# Fitting an antibody to a DUF4160 domain

A binder for this site on the DUF4160 domain-containing protein from Alphaproteobacteria must cover nonpolar surface without stranding the polar groups beside it. Leucine and phenylalanine side chains lie among histidines, exposed backbone and charges of both signs, spread over strands, loops and a helical edge.

The binder is an antibody Fv. Every structure and every effect on binding described here is computed, not measured.

Target sequence: MPRLHRLSATEIAMFFADHNPPHFHVLGREGAAQVRIDTLEVIASSGRIDLREGLDWAAENRPLLERKWAEYSGEGQ

Starting design: VH: QVHLQQSGAELMKPGASVKISCKASGYNFTLFAIEWVKQRPGHGLEWIGDILIFDGETNYNENFKGKATFTADSSSNTAYMQLSSLTSEDSAVYYCARLQLLEDKGADYWGQGTLVTVSA VL: DIVMTQSPSSLTVTAGEKVTMSCKSSQSLFYSFDNENYLTWYQQIPGQPPKLLIYWASNRDSGVPDRFTGSGSGTDFTLTINSVQAEDLAVYYCQNAFRAPLTFGAGTKLELK

Predicted structure:
């Protein structure tokens, strides 16, 4: 459950499920979003969430996100 | 005013299934996760897993995969845990707890617990 | 899995005494990305659910008295109660909050004379 990055109003975090495409979460006080790593498309969202900083950070940090997904999913055989 | 109200005690037979409810109030249910914890006498606390309410994403302890199933109903602010194929090893108190996702500060509010007793 | 080892298993002390208990993890709980130790402490009073005391090894949850102090890093962590009160009679659990499964220690039971 560790955070990957803290932004001014949001956090980037990674939780995984067996059947979802590789993704991360952008978490805020009043909203949250699930974002696909490869396309940066929002898969699901709830509440009010400003994704600008999170998506900008993710665009610059895709290799980190991909590496963390592989680690959490157990692909590091 | 944050409150988690669990369903009442259950007396079950081996092989049956049970579904425990955890009704949340006093906060925005969809912005948090619900964590489930088992406590057998003499065995301490055991993490079962959690569910992120807004998208239904679940994380299970491998030891409980196939045993526990998490669901949630945002319209009723209620999370559920189903335990299948009950054995005497499943006799325990089961807790739900609210997990804050932002800043990851641990489980800050807990339900009162649900006693499940499995007997022949 | 990360194994959490607590010691001692029980303590008996006089009210007003300082108490120290240990929690050791089989792997480091330090996360270099955010420089935090993902170790959580819970208090469980008999007949009650667990209560959050300390998150990130040393941060008290809201409303936790300042006599409770968490310390340590990496694999070695300590919970200290500076002046034990009667209401502190409980079992204290540490939990790995770093990597699933989020394992608990076996607990340290605190009793008063």
């Amino acid at each position: 459950m560790p955070r990957l990055h803290r932004l001014s109003a949001t956090e980037i975090a990674m939780f995984f499920a067996d059947h979802n495409p590789p993704h991360f979460h952008v978490l805020g006080r009043e909203g949250a979003a699930q974002v696909r790593i490869d396309t940066l498309e929002v898969i699901a969202s709830s509440g009010r969430i400003d994704l600008r900083e999170g998506l900008d950070w993710a665009a610059e940090n895709r290799p980190l996100l991909e590496r963390k997904w592989a680690e959490y999913s157990g692909e590091g055989q | 005013q944050v409150h988690l109200q669990q369903s009442g005690a259950e007396l079950m037979k081996p092989g049956a299934s049970v579904k425990i409810s955890c009704k949340a109030s006093g906060y925005n249910f969809t912005l948090f996760a619900i964590e489930w914890v088992k406590q057998r006498p003499g065995h301490g606390l055991e993490w079962i897993g959690d569910i992120l309410i807004f998208d239904g994403e679940t994380n299970y302890n491998e030891n409980f995969k196939g045993k526990a199933t998490f669901t949630a109903d945002s319209s009723s602010n209620t999370a559920y845990m189903q335990l299948s194929s009950l054995t005497s090893e499943d006799s325990a108190v089961y807790y739900c707890a609210r997990l804050q996702l932002l800043e990851d500060k641990g489980a800050d509010y807990w339900g009162q617990g649900t006693l499940v007793t499995v007997s022949a | 899995d990360i194994v959490m080892t607590q010691s001692p298993s029980s303590l008996t002390v006089t009210a007003g005494e300082k108490v120290t208990m240990s929690c050791k993890s089989s792997q480091s709980l330090f996360y270099s990305f955010d420089n935090e130790n993902y170790l959580t402490w819970y208090q469980q009073i008999p007949g009650q659910p667990p209560k959050l005391l300390i998150y990130w090894a040393s941060n008290r949850d809201s409303g936790v008295p300042d006599r409770f102090t968490g310390s340590g890093s990496g694999t070695d962590f300590t919970l200290t109660i500076n002046s034990v009160q009667a209401e502190d009679l409980a079992v204290y659990y540490c939990q790995n909050a770093f990597r699933a499964p989020l394992t608990f220690g076996a607990g340290t039971k605190l009793e008063l004379k």

Numbering runs sequentially along each chain and follows no antibody convention. Binder residues are labelled heavy or light. Each mutant is compared with the running best, initially the starting design.

## 1. Heavy E103W

Heavy E103W, in CDR-H3, is expected to hurt binding. The glutamate sits near the like charge of target E11, but its backbone also hydrogen-bonds to that residue. Tryptophan cannot be placed reliably, so the cause is uncertain; its bulk may cost more than removing the repulsion saves.

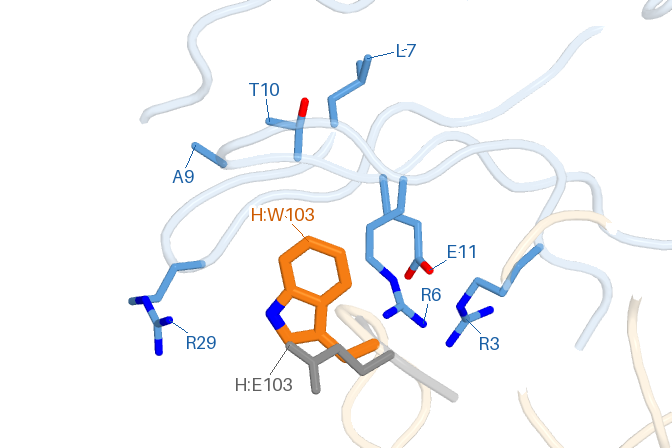
Heavy E103W near target R3, E11 and R29, with the old side chain gray, the new one orange and target residues blue. Dashes in these pictures mark polar contacts in a single prediction; the text follows the consensus of the predictions, so the two can differ.

## 2. Heavy L102K

Heavy L102K, next door in CDR-H3, comes out behind in the prediction. Leucine rests against target E11, L27, G28 and R29, whereas lysine has no dependable modelled position. Despite the nearby acid, this patch probably prefers a nonpolar cover to a charge that must shed water.

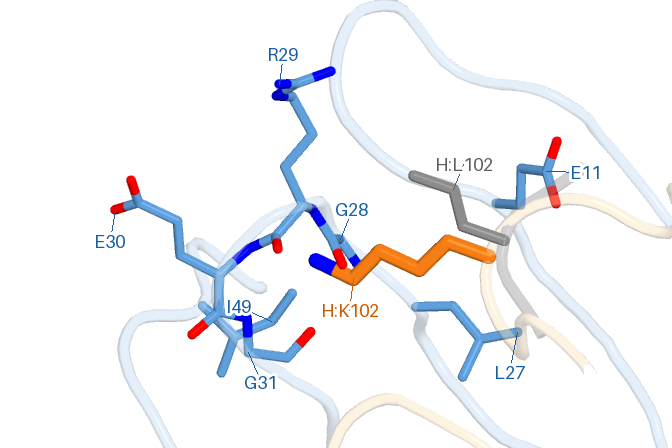
Heavy L102K, laid onto the earlier design's pose, beside target E11, L27, G28 and R29.

## 3. Heavy E57W

The calculation disfavors heavy E57W, in CDR-H2. Glutamate hydrogen-bonds to target H23 and Q34 and lies against target F16 and A17. The mutant's geometry is uncertain, but an indole cannot accept hydrogen bonds as a carboxylate does, which plausibly explains the loss.

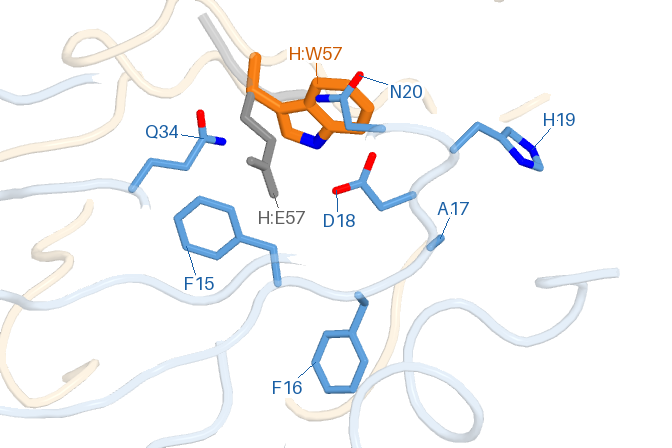
Heavy E57W with target F15, F16, A17 and Q34.

## 4. Light Y31N

Light Y31N, in CDR-L1, is superior by the score and joins the running best. Tyrosine leans on target P2 and R3 and hydrogen-bonds to the latter's backbone. Asparagine gives up the packing but keeps the bond, suggesting that the ring is dispensable.

Nearby, light D34 now presses against target R3, and light F33 exchanges target H5 for K68. Farther off, heavy E57 gains a hydrogen bond to target H25, while heavy L101 leaves target F15. The benefit may come from this resettling.

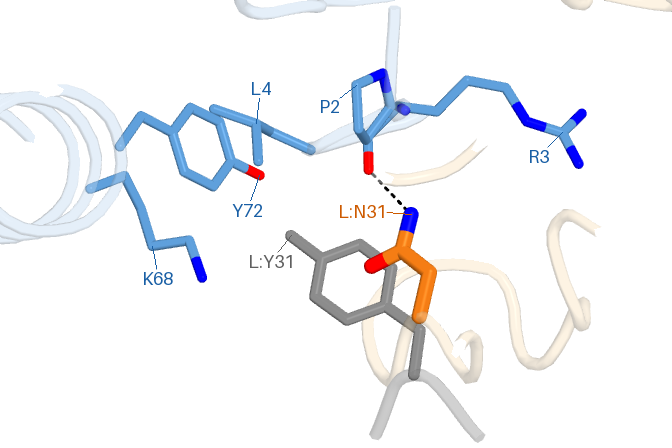
Light Y31N with target P2, R3, L4 and K68.

## 5. Light A100I

Light A100I, in CDR-L3, is predicted to be harmless but no improvement, and is not kept. Alanine has no steady contact here, whereas isoleucine reaches target F16. Light R99 meanwhile loses its packing against target E71, so gain and loss may cancel.

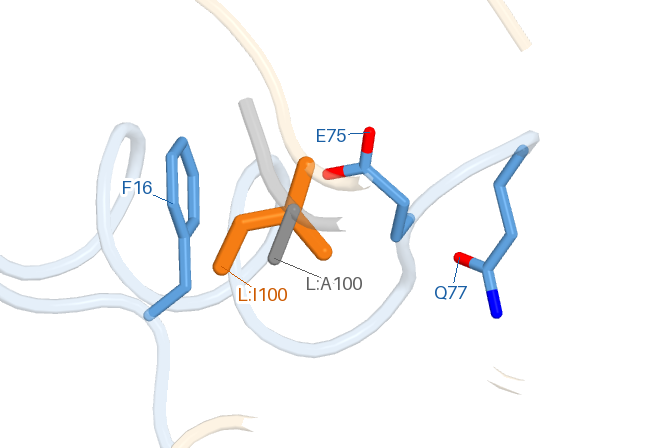
Light A100I with target F16, E75 and Q77.

## 6. Heavy L52W

Heavy L52W, in CDR-H2, comes out far behind in the prediction. Leucine fits against target M1, F15 and H25; tryptophan trades the histidine for target L27. Elsewhere, heavy K65 loses a salt bridge to target D18, heavy D104 a hydrogen bond to the target M1 backbone, and heavy E57 its contact with target A17. The large ring appears to find room at the expense of the wider interface.

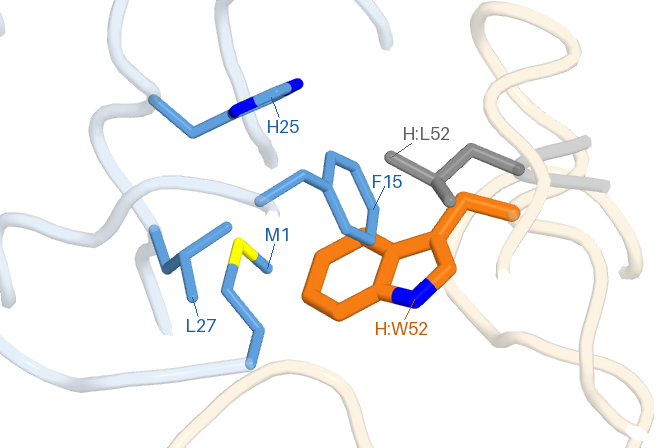
Heavy L52W among target M1, F15, H25 and L27.

## 7. Heavy L101Q

Heavy L101Q, in CDR-H3, is far inferior by the score. The leucine meets target L27, hydrocarbon against hydrocarbon. Glutamine yields no trustworthy structure, but an amide would probably be poorly repaid for leaving water to face that nonpolar side chain.

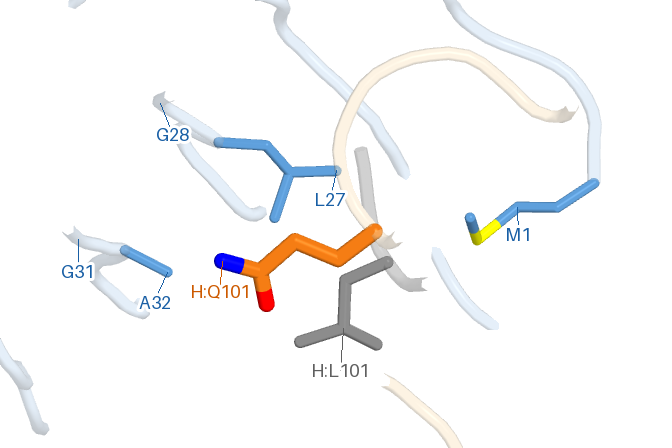
Heavy L101Q with target M1, L27 and G28.

## 8. Heavy L99R

Heavy L99R, at the base of CDR-H3, is expected to help and is carried forward. Leucine makes no lasting contact, arginine only grazes target M1 and F15, and heavy D104 stops packing against target M1. These contacts do not explain the gain.

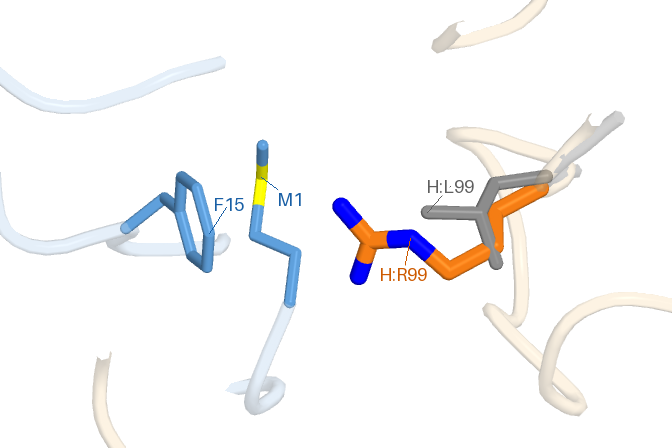
Heavy L99R with target M1 and F15.

## 9. Heavy L102F

The calculation favors heavy L102F, which enters the running best. Phenylalanine retains leucine's contacts with target E11, L27, G28 and R29 and extends to target T10. Heavy T30 also recovers its hydrogen bond to target S46. Taken with the lysine mutant, this suggests that the patch rewards a broad, uncharged surface.

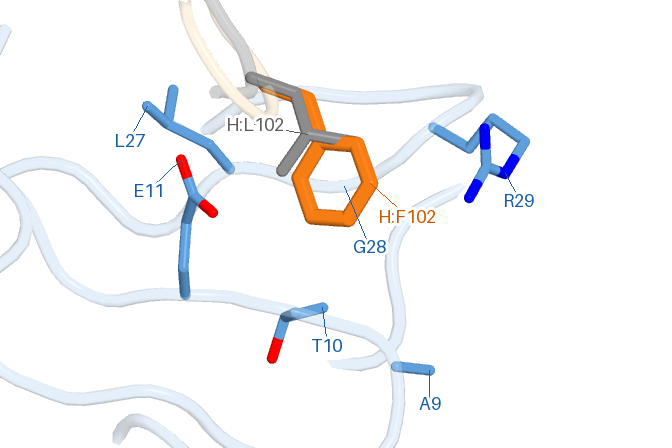
Heavy L102F with target T10, E11, L27, G28 and R29.

## 10. Light A97R

Light A97R, in CDR-L3, is level by the score and is not retained. Both side chains merely brush target P2. Heavy E103 gains a salt bridge to target R3, while light R99 loses packing against target E71. A new ion pair need not bring a net advantage.

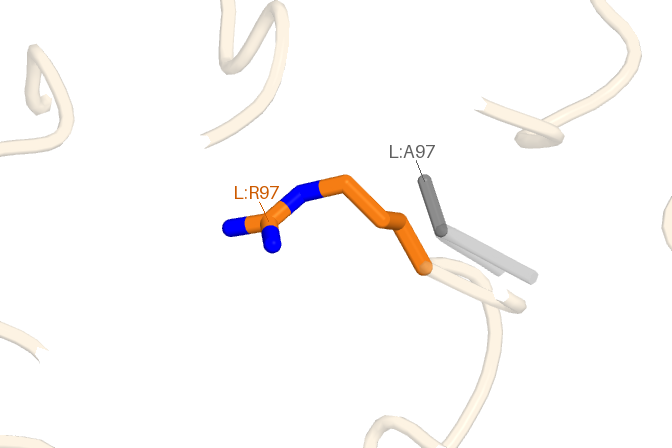
Light A97R, with no target residue close enough to be drawn.

## 11. Heavy L52I

Heavy L52I is predicted to be harmless, and leucine stays. Isoleucine holds target M1 and F15 but releases target H25, while heavy F54 gains packing against target Q34. Unlike tryptophan, it preserves leucine's volume, which probably matters more here than the position of the branch.

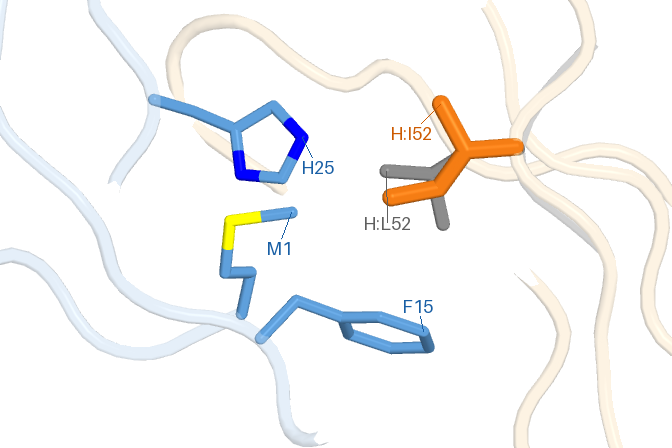
Heavy L52I with target M1, F15 and H25.

## 12. Heavy F32S

Heavy F32S, in CDR-H1, comes out about even in the prediction and is set aside. Neither residue engages the target steadily, which fits the indifference. Heavy T30 loses its hydrogen bond to target S46, and heavy E103 escapes the like charge of target E11.

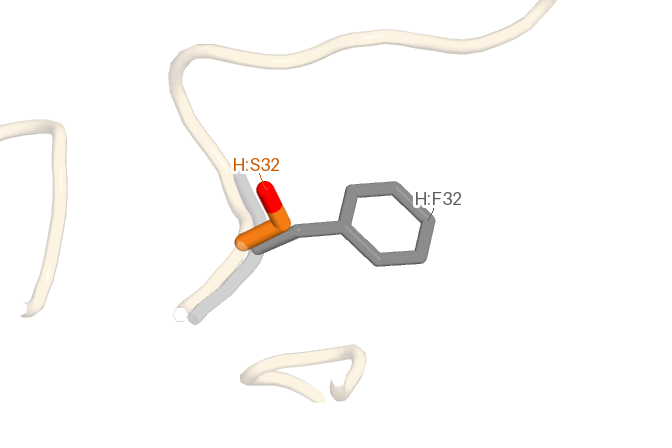
Heavy F32S, with no target residue within drawing range.

## 13. Light N31D

Light N31D is predicted to be harmful, so asparagine remains. The hydrogen bond to the target R3 backbone dwindles to a glancing contact. Tyrosine and asparagine can both donate a hydrogen bond, whereas aspartate cannot, so the missing donor is a likely cause.

Light D34 also loses packing against target R3, and light F98 against target P2. New contacts from light F33 to target R3 and H5 evidently do not compensate, nor does the separation of heavy E103 from target E11.

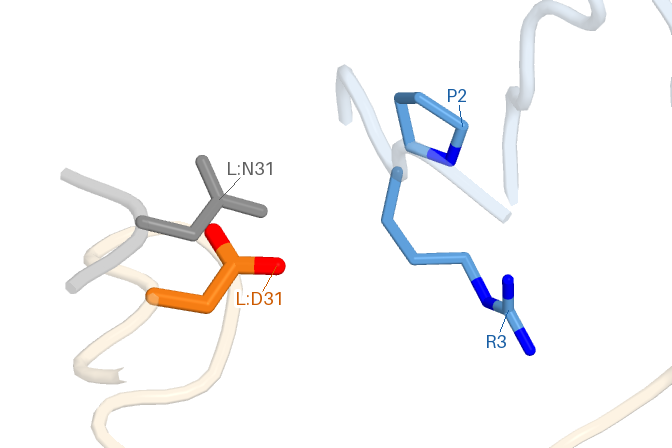
Light N31D with target P2 and R3.

## 14. Heavy T58V

The calculation is indifferent to heavy T58V, in CDR-H2, and the running best stands. Threonine skims target F15 and A17, valine only the latter. Exchanging a hydroxyl for a methyl seems to matter little at so loose a contact.

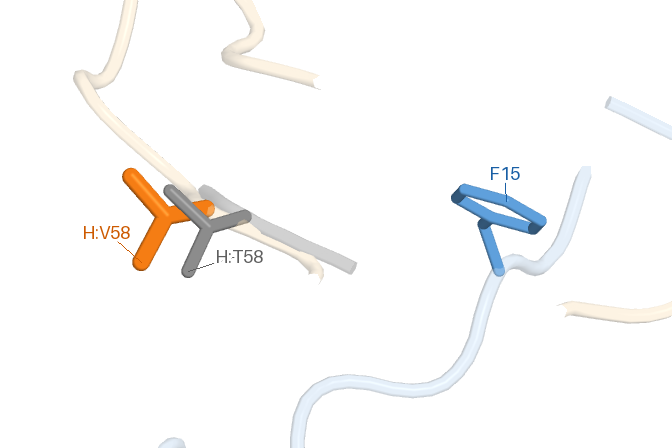
Heavy T58V with target F15.

## 15. Heavy L52R

Heavy L52R is inferior by the score. Arginine keeps target F15 and forms a salt bridge with target D18, but abandons target M1 and H25. Heavy E57 shifts a hydrogen bond from target H23 to H19, heavy D55 loses its bond to target H25, and heavy N59 leaves target F15, although heavy F102 gains target A9. As with tryptophan, a side chain larger than leucine seems to disturb its neighbours.

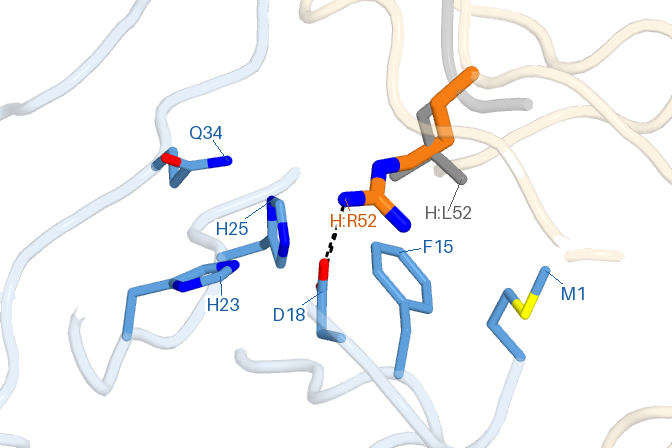
Heavy L52R with target M1, F15, D18, H23 and H25.

## 16. Light F33G

Light F33G, in CDR-L1, is expected neither to help nor to hurt, and is not adopted. Phenylalanine lies against target L4, L64 and K68, while glycine has only faint contact with target R3, L4 and H5. The bond from heavy T30 to target S46 also disappears. The contacts do not explain why removing a whole ring costs so little.

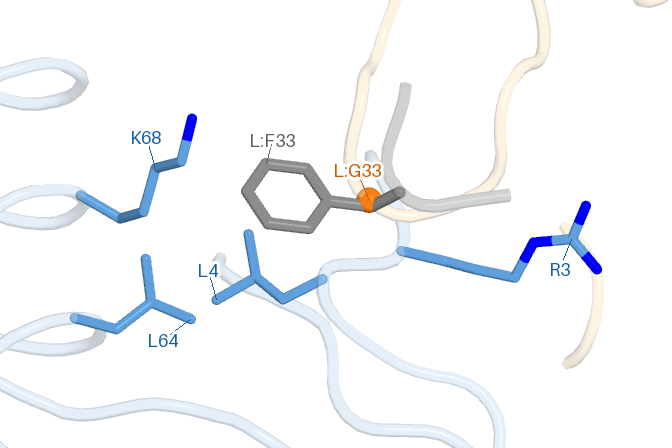
Light F33G with target R3, L4, L64 and K68.

## 17. Heavy T30L

Heavy T30L, in CDR-H1, roughly ties in the prediction, and threonine stays. Leucine replaces the hydrogen bond to target S46 with a marginal touch, and heavy N59 loses contact with target F15. That bond also vanishes without a net penalty in heavy F32S and light F33G, so it probably contributes little.

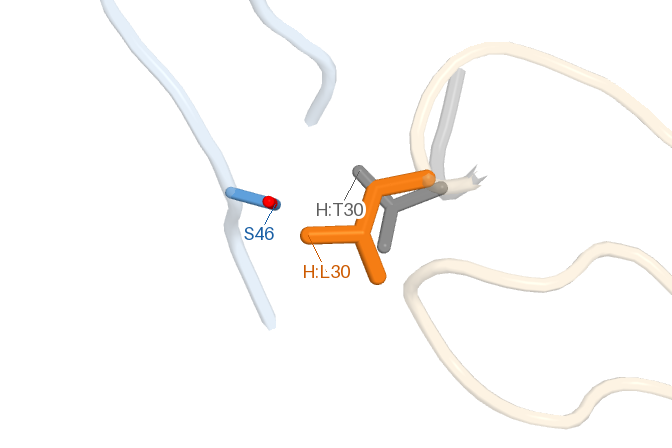
Heavy T30L with target S46.

## The resulting design

The best design overall is light Y31N + heavy L99R + heavy L102F. It comes out far ahead of the start in the prediction, and its interface is modelled with confidence.

Final sequence: VH: QVHLQQSGAELMKPGASVKISCKASGYNFTLFAIEWVKQRPGHGLEWIGDILIFDGETNYNENFKGKATFTADSSSNTAYMQLSSLTSEDSAVYYCARRQLFEDKGADYWGQGTLVTVSA VL: DIVMTQSPSSLTVTAGEKVTMSCKSSQSLFNSFDNENYLTWYQQIPGQPPKLLIYWASNRDSGVPDRFTGSGSGTDFTLTINSVQAEDLAVYYCQNAFRAPLTFGAGTKLELK

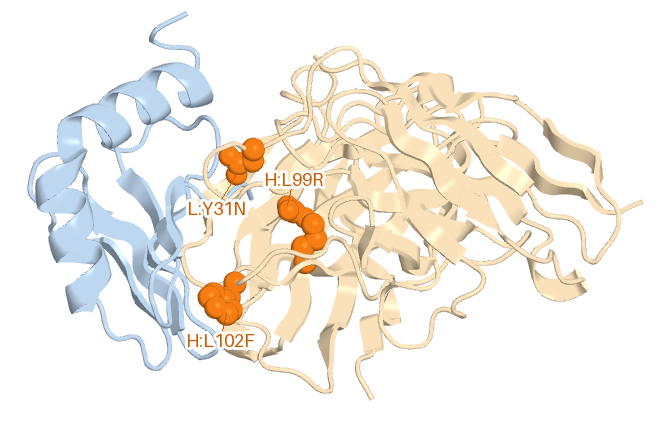
The whole final complex, with the target pale blue, the binder pale orange and side chains that differ from the start as orange spheres.

## What this target wants from a binder

The predictions favor a nonpolar centre supplied by the heavy chain. Heavy 101 suits leucine against target L27, and heavy 102 suits phenylalanine spread across target T10, E11 and L27 to R29. Heavy 52 calls for a medium aliphatic side chain, leucine or isoleucine, against target M1 and F15. Arginine is preferred to leucine at heavy 99, for reasons the contacts leave open.

Around that centre, the calculation favors matched polar groups: glutamate at heavy 57 facing target H23 and Q34, and a small neutral donor at light 31 facing the target R3 backbone. Heavy F54 and D55 on the target strands, light D34, Y38 and W56 around target R3, and light R99 at target E71 also form the modelled interface, but no mutant tests them. Heavy 30 and light 33 appear tolerant despite their contacts.

The predictions argue against tryptophan at heavy 52, 57 or 103, arginine at heavy 52, glutamine at heavy 101, lysine at heavy 102 and aspartate at light 31. The largest computed penalties come from adding a bulky ring at heavy 52 and from making heavy 101 polar.